The target was an EthD family reductase from Edwardsiella ictaluri.

Target sequence: MITRMGIVSRRQDLSHEQFLHHWREVHAPIVCAMTGIRRYQQNRVVDYRQHGIQFAHDEHETLKADGFSELWFDDLYAMQRGITSQADAAQGDLALFTQFCPVLILLKREVIPLPDGHPTPLAQTHHLSAPQDGNKRRNLSKRMVWPPCRNGQTDARRGRL

Starting nanobody, numbered sequentially along the chain: QVQLVESGGGLVQPGGSLRLSCVASGFISSISFMNWFRQAPGKEREFVAGVDGATGSTYYADSVKGRFTVSRDDAKNTVYLQMNSLKPEDTGVYYCKRIAYSPRDDLWGQGTQVTVSS

Predicted starting complex, target first:
């Protein structure tokens, strides 16, 4: 199962409340109607500085965004079909309330188990980093099971990859 | 082409009331937000109030909640801003903006001056 991740920035001519309400009540039904979607999650970005909290690297590594979406599909072909099934509705609505929505596609997750006695986390932090050696990252992507084709012109019909 | 025309601004004493109108002149397709902004001298334009055409929900900046009310008359293609208990801090040029499904179809009005002083 793969994840399409959207980093969402609010249009500056909307209030935060307008952005959040429209995202949940109007945009979410459009996304939920995508063919083959398995899960949809909307994450609010926390401005921790308003709570008087500071981290050692705050000024250089904090991405300024208002939200973070996650869409799950079985594979890249399922994702392409799902996105295409709502493309006109989703693109039109997205432009109404977002300034930018860059997308990442996550093909593999590695879960690192914590030592015994650590509590279960109650909040999520996403740290987006560019690889310092692009070859390592591109080589990992070449080992992924999906074809590089955006149009679904890949070889496997089904059952395999 | 569609244009937005604001009216109803003027000079008023503190504690007074004004009603602003934003009238669309010409053909209007579907709109999703009609927002009011204001700009005081030397300050940036700020959100005041708005209405979501898709849900009918209304939204207010914290500084105006309980004093200002936004409403729509779809038959007249008009959005209103009722401003009560006006304060000197409410002084500025008030703009309405249509936020459409396509950003190229967004529209600003020309603004109407509101002055609150004794």
């Amino acid at each position: 199962m793969i994840t399409r991740m959207g980093i969402v920035s609010r249009r500056q001519d909307l209030s935060h409340e307008q952005f959040l309400h429209h995202w949940r009540e109007v945009h979410a039904p459009i996304v939920c109607a995508m063919t083959g979607i398995r899960r949809y999650q909307q994450n609010r970005v926390v401005d921790y500085r308003q709570h008087g909290i500071q981290f050692a690297h705050d000024e250089h590594e904090t991405l300024k965004a208002d939200g973070f979406s996650e869409l799950w599909f079985d594979d890249l072909y399922a994702m392409q079909r799902g996105i295409t099934s709502q493309a006109d509705a989703a693109q039109g609505d997205l432009a109404l309330f977002t300034q930018f929505c860059p997308v990442l596609i996550l093909l593999k997750r590695e879960v690192i188990p914590l030592p015994d006695g650590h509590p279960t986390p109650l909040a999520q932090t996403h740290h987006l980093s560019a690889p310092q050696d692009g070859n390592k990252r591109r080589n990992l992507s070449k080992r992924m099971v999906w074809p590089p084709c955006r149009n679904g012109q890949t070889d496997a019909r089904r059952g395999r990859l | 082409q569609v244009q937005l025309v604001e009216s109803g601004g003027g000079l008023v004493q503190p504690g007074g009331s004004l009603r602003l109108s934003c009238v669309a002149s010409g053909f209007i397709s579907s709109i999703s937000f009609m927002n009011w902004f204001r700009q005081a001298p030397g300050k940036e334009r700020e959100f005041v109030a708005g209405v979501d055409g898709a849900t009918g929900s209304t939204y207010y900046a914290d500084s105006v909640k309980g004093r200002f009310t936004v409403s729509r008359d779809d038959a007249k293609n008009t959005v209103y801003l009722q401003m009560n208990s006006l304060k000197p801090e409410d002084t500025g040029v008030y703009y309405c903006k249509r936020i459409a499904y396509s950003p190229r179809d967004d529209l600003w009005g020309q603004g109407t001056q509101v002055t609150v002083s004794s």

None of these binders was made or tested, so all structures and binding effects below are predictions.

## Variant 1: N35F

The binder's N35, in CDR1, formed hydrogen bonds with the target's Q18 and the backbone of its D13. When N35F was introduced into the starting design, predicted binding was weakened.

The variant could not be placed reliably on the target. Phenylalanine cannot make the hydrogen bonds of an amide, and its ring probably crowded this polar spot. N35 was kept.

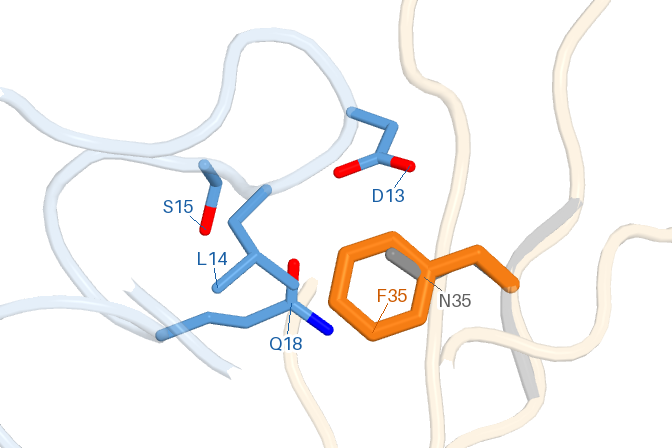
N35F laid onto the earlier design's pose, with the old side chain in gray, the new one in orange and target residues D13, L14, S15 and Q18 in blue. Here and below, any dashes link polar atoms that lie close in one sampled model; the text goes by what most predictions agree on, which may be fewer bonds.

## Variant 2: Y59N

In the binder's CDR2, Y59 lay against E17, Q18 and H21 of a target helix and hydrogen-bonded to H21. The Y59N substitution did not appreciably alter predicted affinity.

Asparagine lost touch with H21 but stayed against E17 and Q18, hydrogen-bonding to the target's S15 and E17. Elsewhere, the binder's A54 reached the target's V26, and its A100 backbone bonded to the target's R11. These gains may have offset the loss of the ring. The substitution was not carried forward.

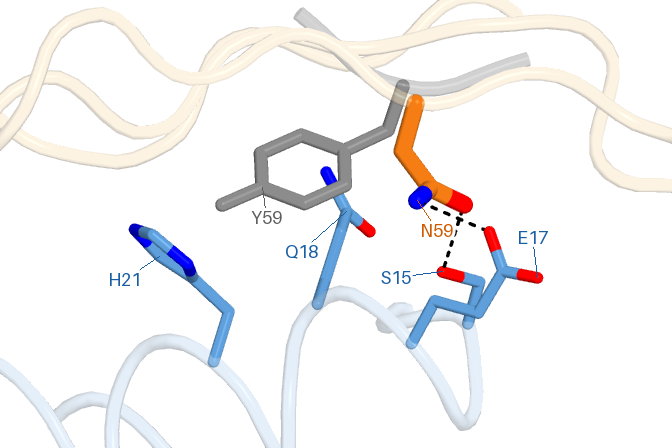
Y59N beside target residues S15, E17, Q18 and H21.

## Variant 3: F33Y and P103R

F33, in the binder's CDR1, nestled among the target's L14, Q18, H22 and L96, while P103 in CDR3 only grazed the target's R11 and A95. The variant combining F33Y and P103R was predicted to bind about as well as the starting design.

Y33 stayed against L14 and Q18 and hydrogen-bonded to H22, but lost L96. R103 bonded to the backbone of the target's T98, while also pressing its positive charge close to that of R11. Gains and costs may have cancelled, though the two effects could not be separated. Neither substitution was kept.

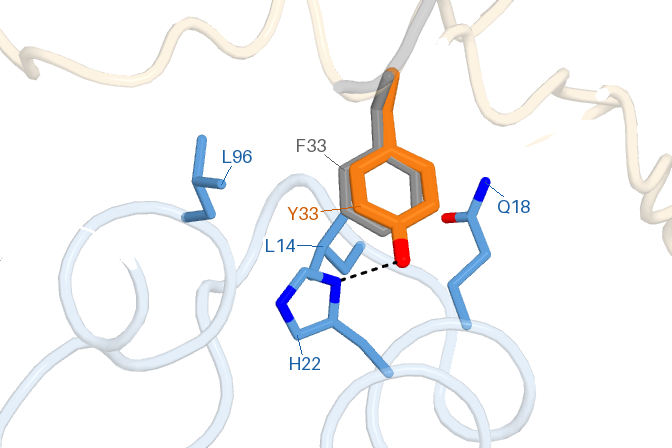
F33Y among target residues L14, Q18, H22 and L96.

## Variant 4: Y59F

Y59F removed only the hydroxyl from the binder's Y59, which touched the target's E17, Q18 and H21 and hydrogen-bonded to the last of these. When it was introduced into the starting design, predicted binding improved greatly.

The ring kept the same neighbors without the hydrogen bond. Around it, the binder's T55 went from resting against H21 to hydrogen-bonding with it, and the binder's S57 also met H21. Its A54 gained contact with the target's V26, while its Y101 lost the target's D93. Removing the hydroxyl may have freed H21 for other CDR2 partners and let the loop settle more favorably. This variant became the best design so far.

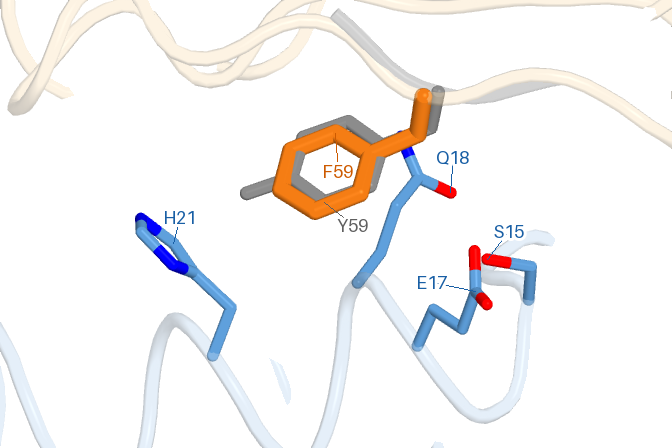
Y59F with target residues S15, E17, Q18 and H21.

## Variant 5: F33R

Arginine replaced the binder's F33, the ring surrounded by the target's L14, Q18, H22 and L96. The F33R substitution sharply decreased predicted affinity relative to the best design so far.

No dependable binding arrangement emerged. A flexible, charged side chain was probably a poor match for a site lined by two leucines, where it would shed water with little in return. F33 stayed.

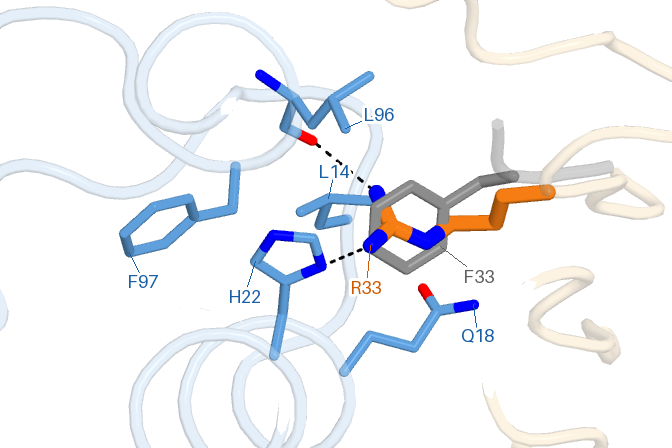
F33R among target residues L14, Q18, H22, L96 and F97.

## Variant 6: Y101W

Y101, in the binder's CDR3, rested on the target's G92 and hydrogen-bonded to its backbone. As a variant of the best design so far, Y101W was a roughly equal binder in the predictions.

Tryptophan gave up the hydrogen bond but covered the target's L96 as well as G92. Trading a polar contact for more nonpolar surface apparently came out even, and the substitution was not adopted.

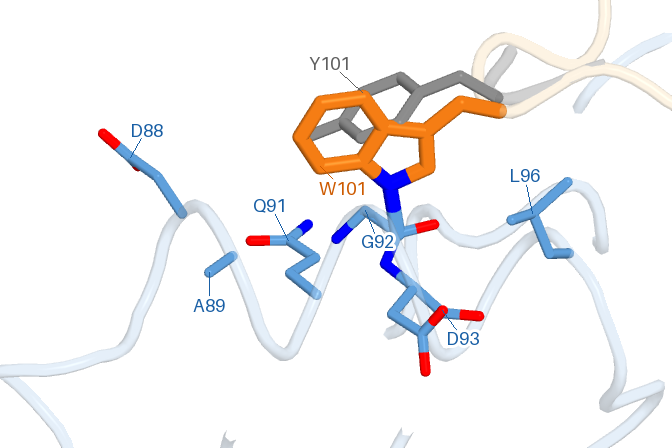
Y101W near target residues G92, D93 and L96, with the old binder laid onto the new pose.

## Variant 7: F33H

F33H put a smaller, more polar ring where the binder's phenylalanine met the target's L14, Q18, H22 and L96. When it was introduced into the best design so far, predicted binding was essentially unchanged.

Histidine held on to H22 and L96 and added a hydrogen bond to the L96 backbone, but lost L14 and Q18. The binder's D52 and T55 also settled against the target's H21. Together with the tyrosine variant, this suggested that the site could accept different flat rings, with polar bonds making up for lost contact. The design retained F33.

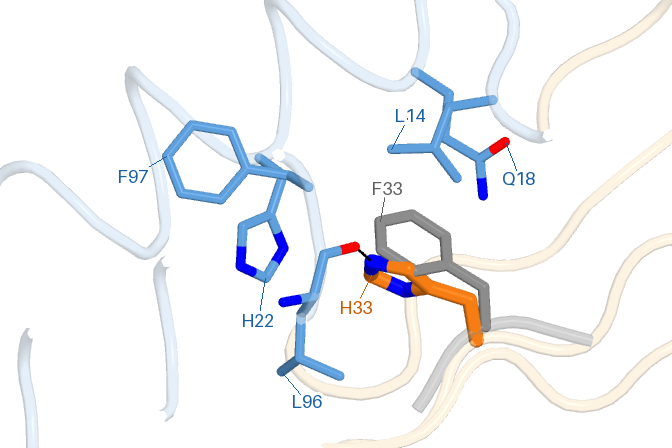
F33H with target residues L14, Q18, H22, L96 and F97.

## Variant 8: T55M and I99D

The binder's T55, in CDR2, hydrogen-bonded to the target's H21, and I99 in CDR3 leaned on the target's D13 and L14. Together, T55M and I99D greatly decreased predicted affinity.

The modelled complex was too uncertain to read contacts from. Aspartate would have put a negative charge beside D13 and removed a nonpolar partner for L14, while methionine lacked threonine's hydroxyl. Either substitution or both could have been responsible, and both were dropped.

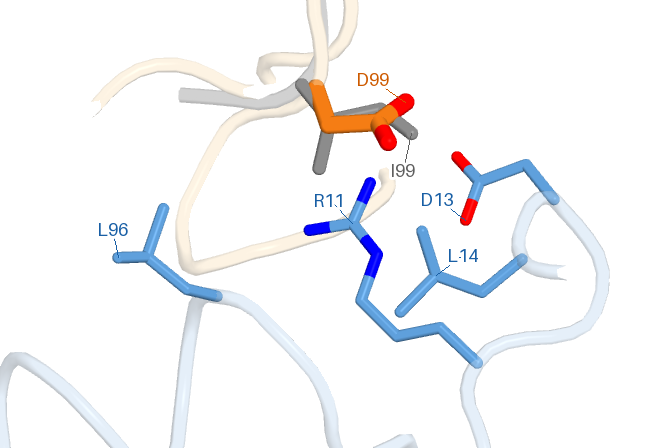
I99D laid onto the earlier design's pose, near target residues R11, D13, L14 and L96.

## Variant 9: G50A

G50, in the binder's CDR2, made only glancing contact with the target's Q18. As a variant of the best design so far, G50A was predicted to be a much weaker binder.

One added methyl group left the nanobody without a convincing position on the target. There may have been no room for a side chain near Q18, or the binder may have needed glycine's backbone freedom. G50 was kept.

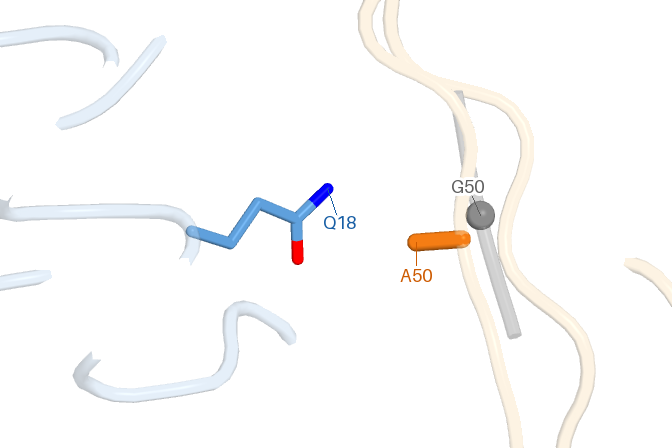
G50A next to the target's Q18.

## Variant 10: I31S and Y101R

The binder's I31, in CDR1, just brushed the target's L96, while its Y101 lay on the target's G92 and bonded to that residue's backbone. When I31S and Y101R were introduced together, predicted binding improved greatly.

S31 remained at the fringe of L96. R101 lost the hydrogen bond but stretched across G92 and L96, and the binder's T55 made closer contact with the target's H21. These contacts did not readily explain the gain, since tryptophan at 101 had touched the same residues without benefit. Arginine might have suited the target's nearby acidic D88 and D93, or serine might have eased CDR1 into place, but neither substitution was tried alone. The pair joined Y59F in the best design so far.

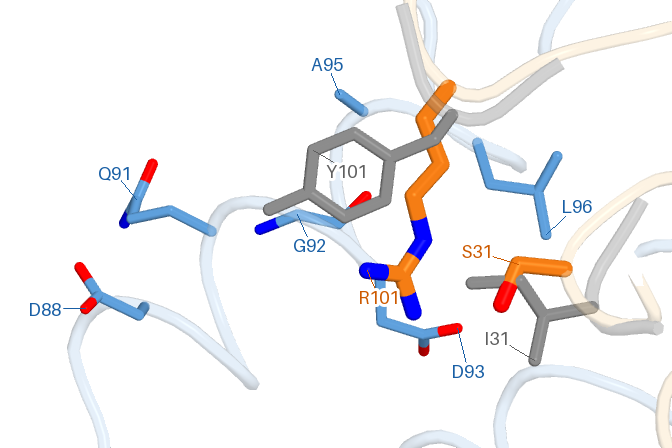
Y101R and I31S with target residues including D88, G92, D93 and L96.

## Variant 11: F33L

The binder's F33 still bridged the target's L14, Q18, H22 and L96. The F33L substitution, nonpolar but no longer aromatic, steeply decreased predicted affinity.

Leucine reached only L14. The binder's I99 picked up contact with L96, but a salt bridge between its framework residue K65 and the target's E17 was lost. Hydrophobicity alone seemed insufficient: tyrosine and histidine had been tolerated where leucine and arginine were not, pointing to a need for a flat ring. F33 remained.

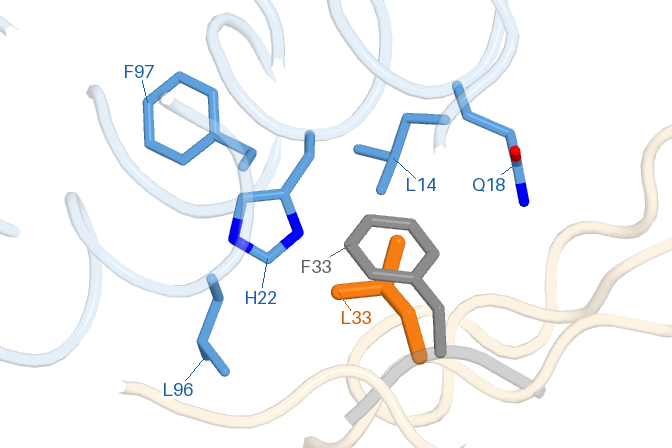
F33L among target residues L14, Q18, H22, L96 and F97.

## Variant 12: V51I

V51, in the binder's CDR2, had only marginal contact with the target's Q18. The V51I variant was predicted to bind about as effectively as the best design so far.

Isoleucine was just as peripheral to Q18, so its extra carbon probably added nothing to the interface. It was not carried forward.

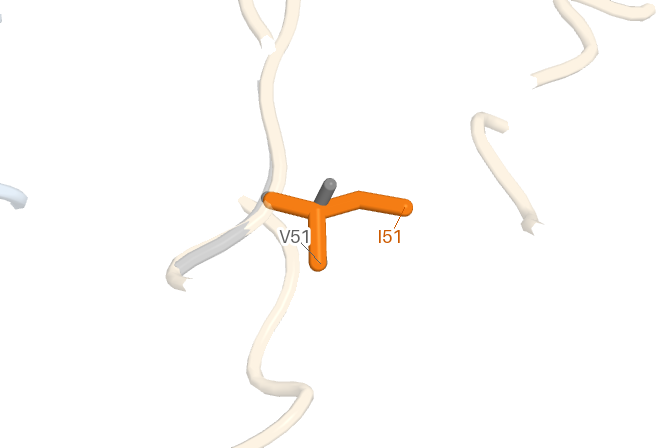
V51I, with no target residue close enough to be drawn.

## Variant 13: F59Y

The binder's F59 lay along the target's E17, Q18 and H21, and F59Y restored the original tyrosine. When it was introduced into the best design so far, predicted binding was greatly weakened.

Tyrosine kept those contacts and regained its hydrogen bond to H21. However, the binder's T55 and S57 both lost their hydrogen bonds to that histidine, and S57 no longer rested against it. This supported the idea that the hydroxyl competed with its neighbors for H21. An added hydrogen bond can cost more than it brings if it displaces others.

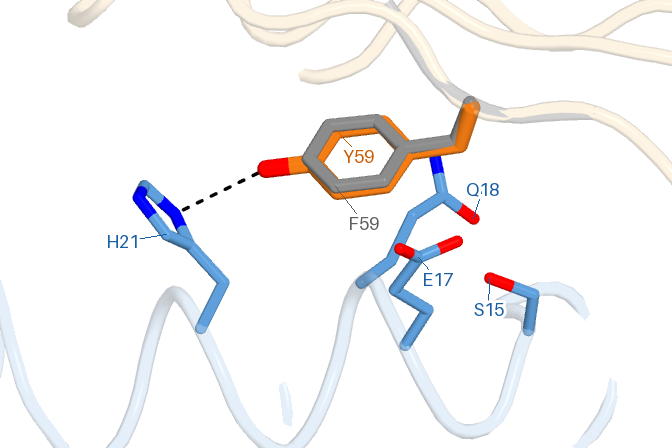
F59Y with target residues S15, E17, Q18 and H21, the old binder laid onto the new pose.

## Variant 14: G50Q

A long polar side chain replaced the binder's G50, which skimmed the target's Q18. The G50Q substitution greatly decreased predicted affinity.

As with alanine, no trustworthy complex was found. Glutamine could in principle have hydrogen-bonded to Q18, but the similar results for two quite different side chains suggested that space or backbone geometry mattered more here. Glycine stayed.

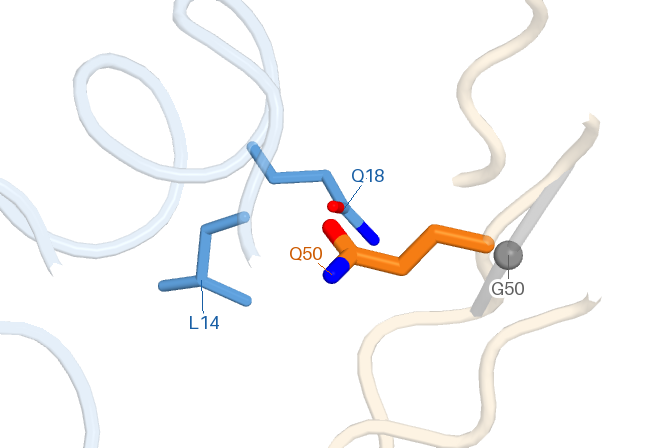
G50Q laid onto the earlier design's pose, beside target residues L14 and Q18.

## Variant 15: F59W

F59W enlarged the binder's ring that covered the target's E17, Q18 and H21. As a variant of the best design so far, it was predicted to be a far weaker binder.

Tryptophan touched the same residues, but the binder's T55 lost its hold on H21, hydrogen bond included, and its F33 lost Q18. The bulkier ring probably pushed neighboring parts of the interface apart. Of the residues tried at 59, phenylalanine seemed best able to cover the helix without disturbing its neighbors, and it was retained.

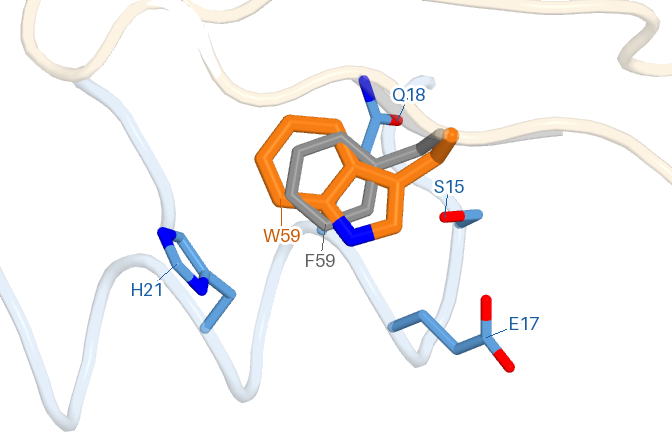
F59W beside target residues S15, E17, Q18 and H21.

## Variant 16: R101P and D106E

In the binder's CDR3, R101 lay over the target's G92 and L96, while D106 formed a salt bridge with the target's R11 close to the like-charged D13. When R101P and D106E were introduced together, predicted binding was essentially unchanged.

Proline touched the target's A95 and L96, and glutamate reproduced both the salt bridge and the proximity to D13. Unless the substitutions offset each other, a positive charge at 101 was not essential, which was further reason not to credit arginine alone for the earlier gain. Neither was adopted.

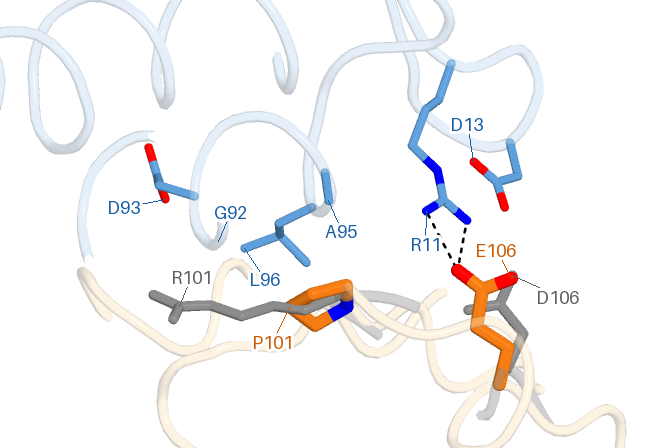
R101P and D106E with target residues R11, D13, G92, D93, A95 and L96.

## Variant 17: A100E

A100, in the binder's CDR3, hydrogen-bonded through its backbone to the target's R11. The A100E substitution left predicted affinity about the same.

Glutamate preserved that bond but formed no salt bridge with R11. The side chain probably mattered little because the contact belonged to the backbone. A100 was kept.

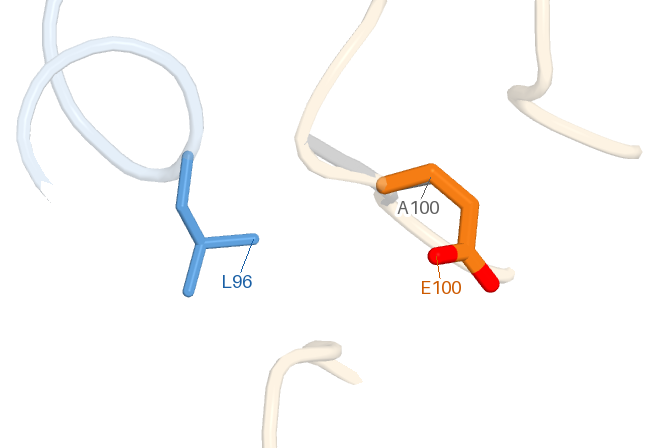
A100E with the target's L96, the old binder laid onto the new pose.

## The final design

The best design overall was variant 10, which carried I31S, Y59F and Y101R. It was predicted to bind far better than the starting nanobody, and its interface was modelled with confidence.

Final sequence: QVQLVESGGGLVQPGGSLRLSCVASGFISSSSFMNWFRQAPGKEREFVAGVDGATGSTFYADSVKGRFTVSRDDAKNTVYLQMNSLKPEDTGVYYCKRIARSPRDDLWGQGTQVTVSS

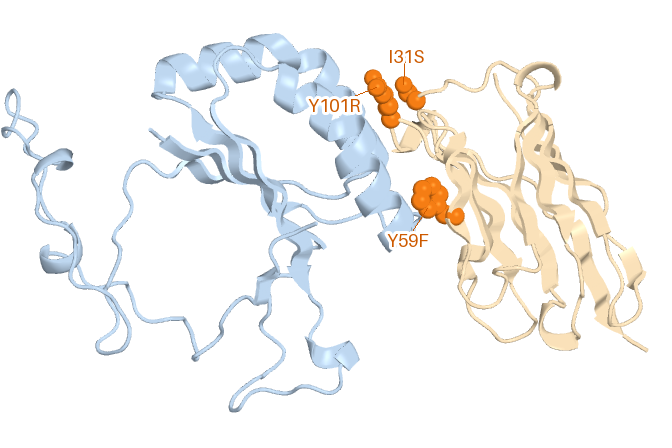
The whole final complex, with the target in pale blue, the binder in pale orange and the side chains changed by I31S, Y59F and Y101R as orange spheres.

## What this target wants from a binder

The predictions favored aromatic anchors at binder positions 33 and 59. Position 33 needed a flat ring among the target's L14, Q18, H22 and L96, with phenylalanine, histidine and, in a paired substitution, tyrosine faring similarly. At 59, phenylalanine did best against the target's E17, Q18 and H21, apparently because it left H21 available to the small hydroxyl side chains of the binder's T55 and S57.

Around these anchors, the favored binder kept glycine at 50 and a hydrogen-bonding asparagine at 35. Its nonpolar I99 lay against the target's D13 and L14, and its framework rings F37 and F47, never varied, covered the target's D13, S15 and Q18. Salt bridges joined the binder's K65, K97 and D106 to the target's E17, D13 and R11, respectively. Serine at 31 and arginine at 101 were favored as a pair, although 101 accepted quite different side chains, and positions 51, 100 and 106 tolerated the substitutions tried.

The predictions argued against leucine or arginine at 33, a bulky ring at 35, a side chain at 50, tyrosine or tryptophan at 59, and methionine at 55 combined with aspartate at 99.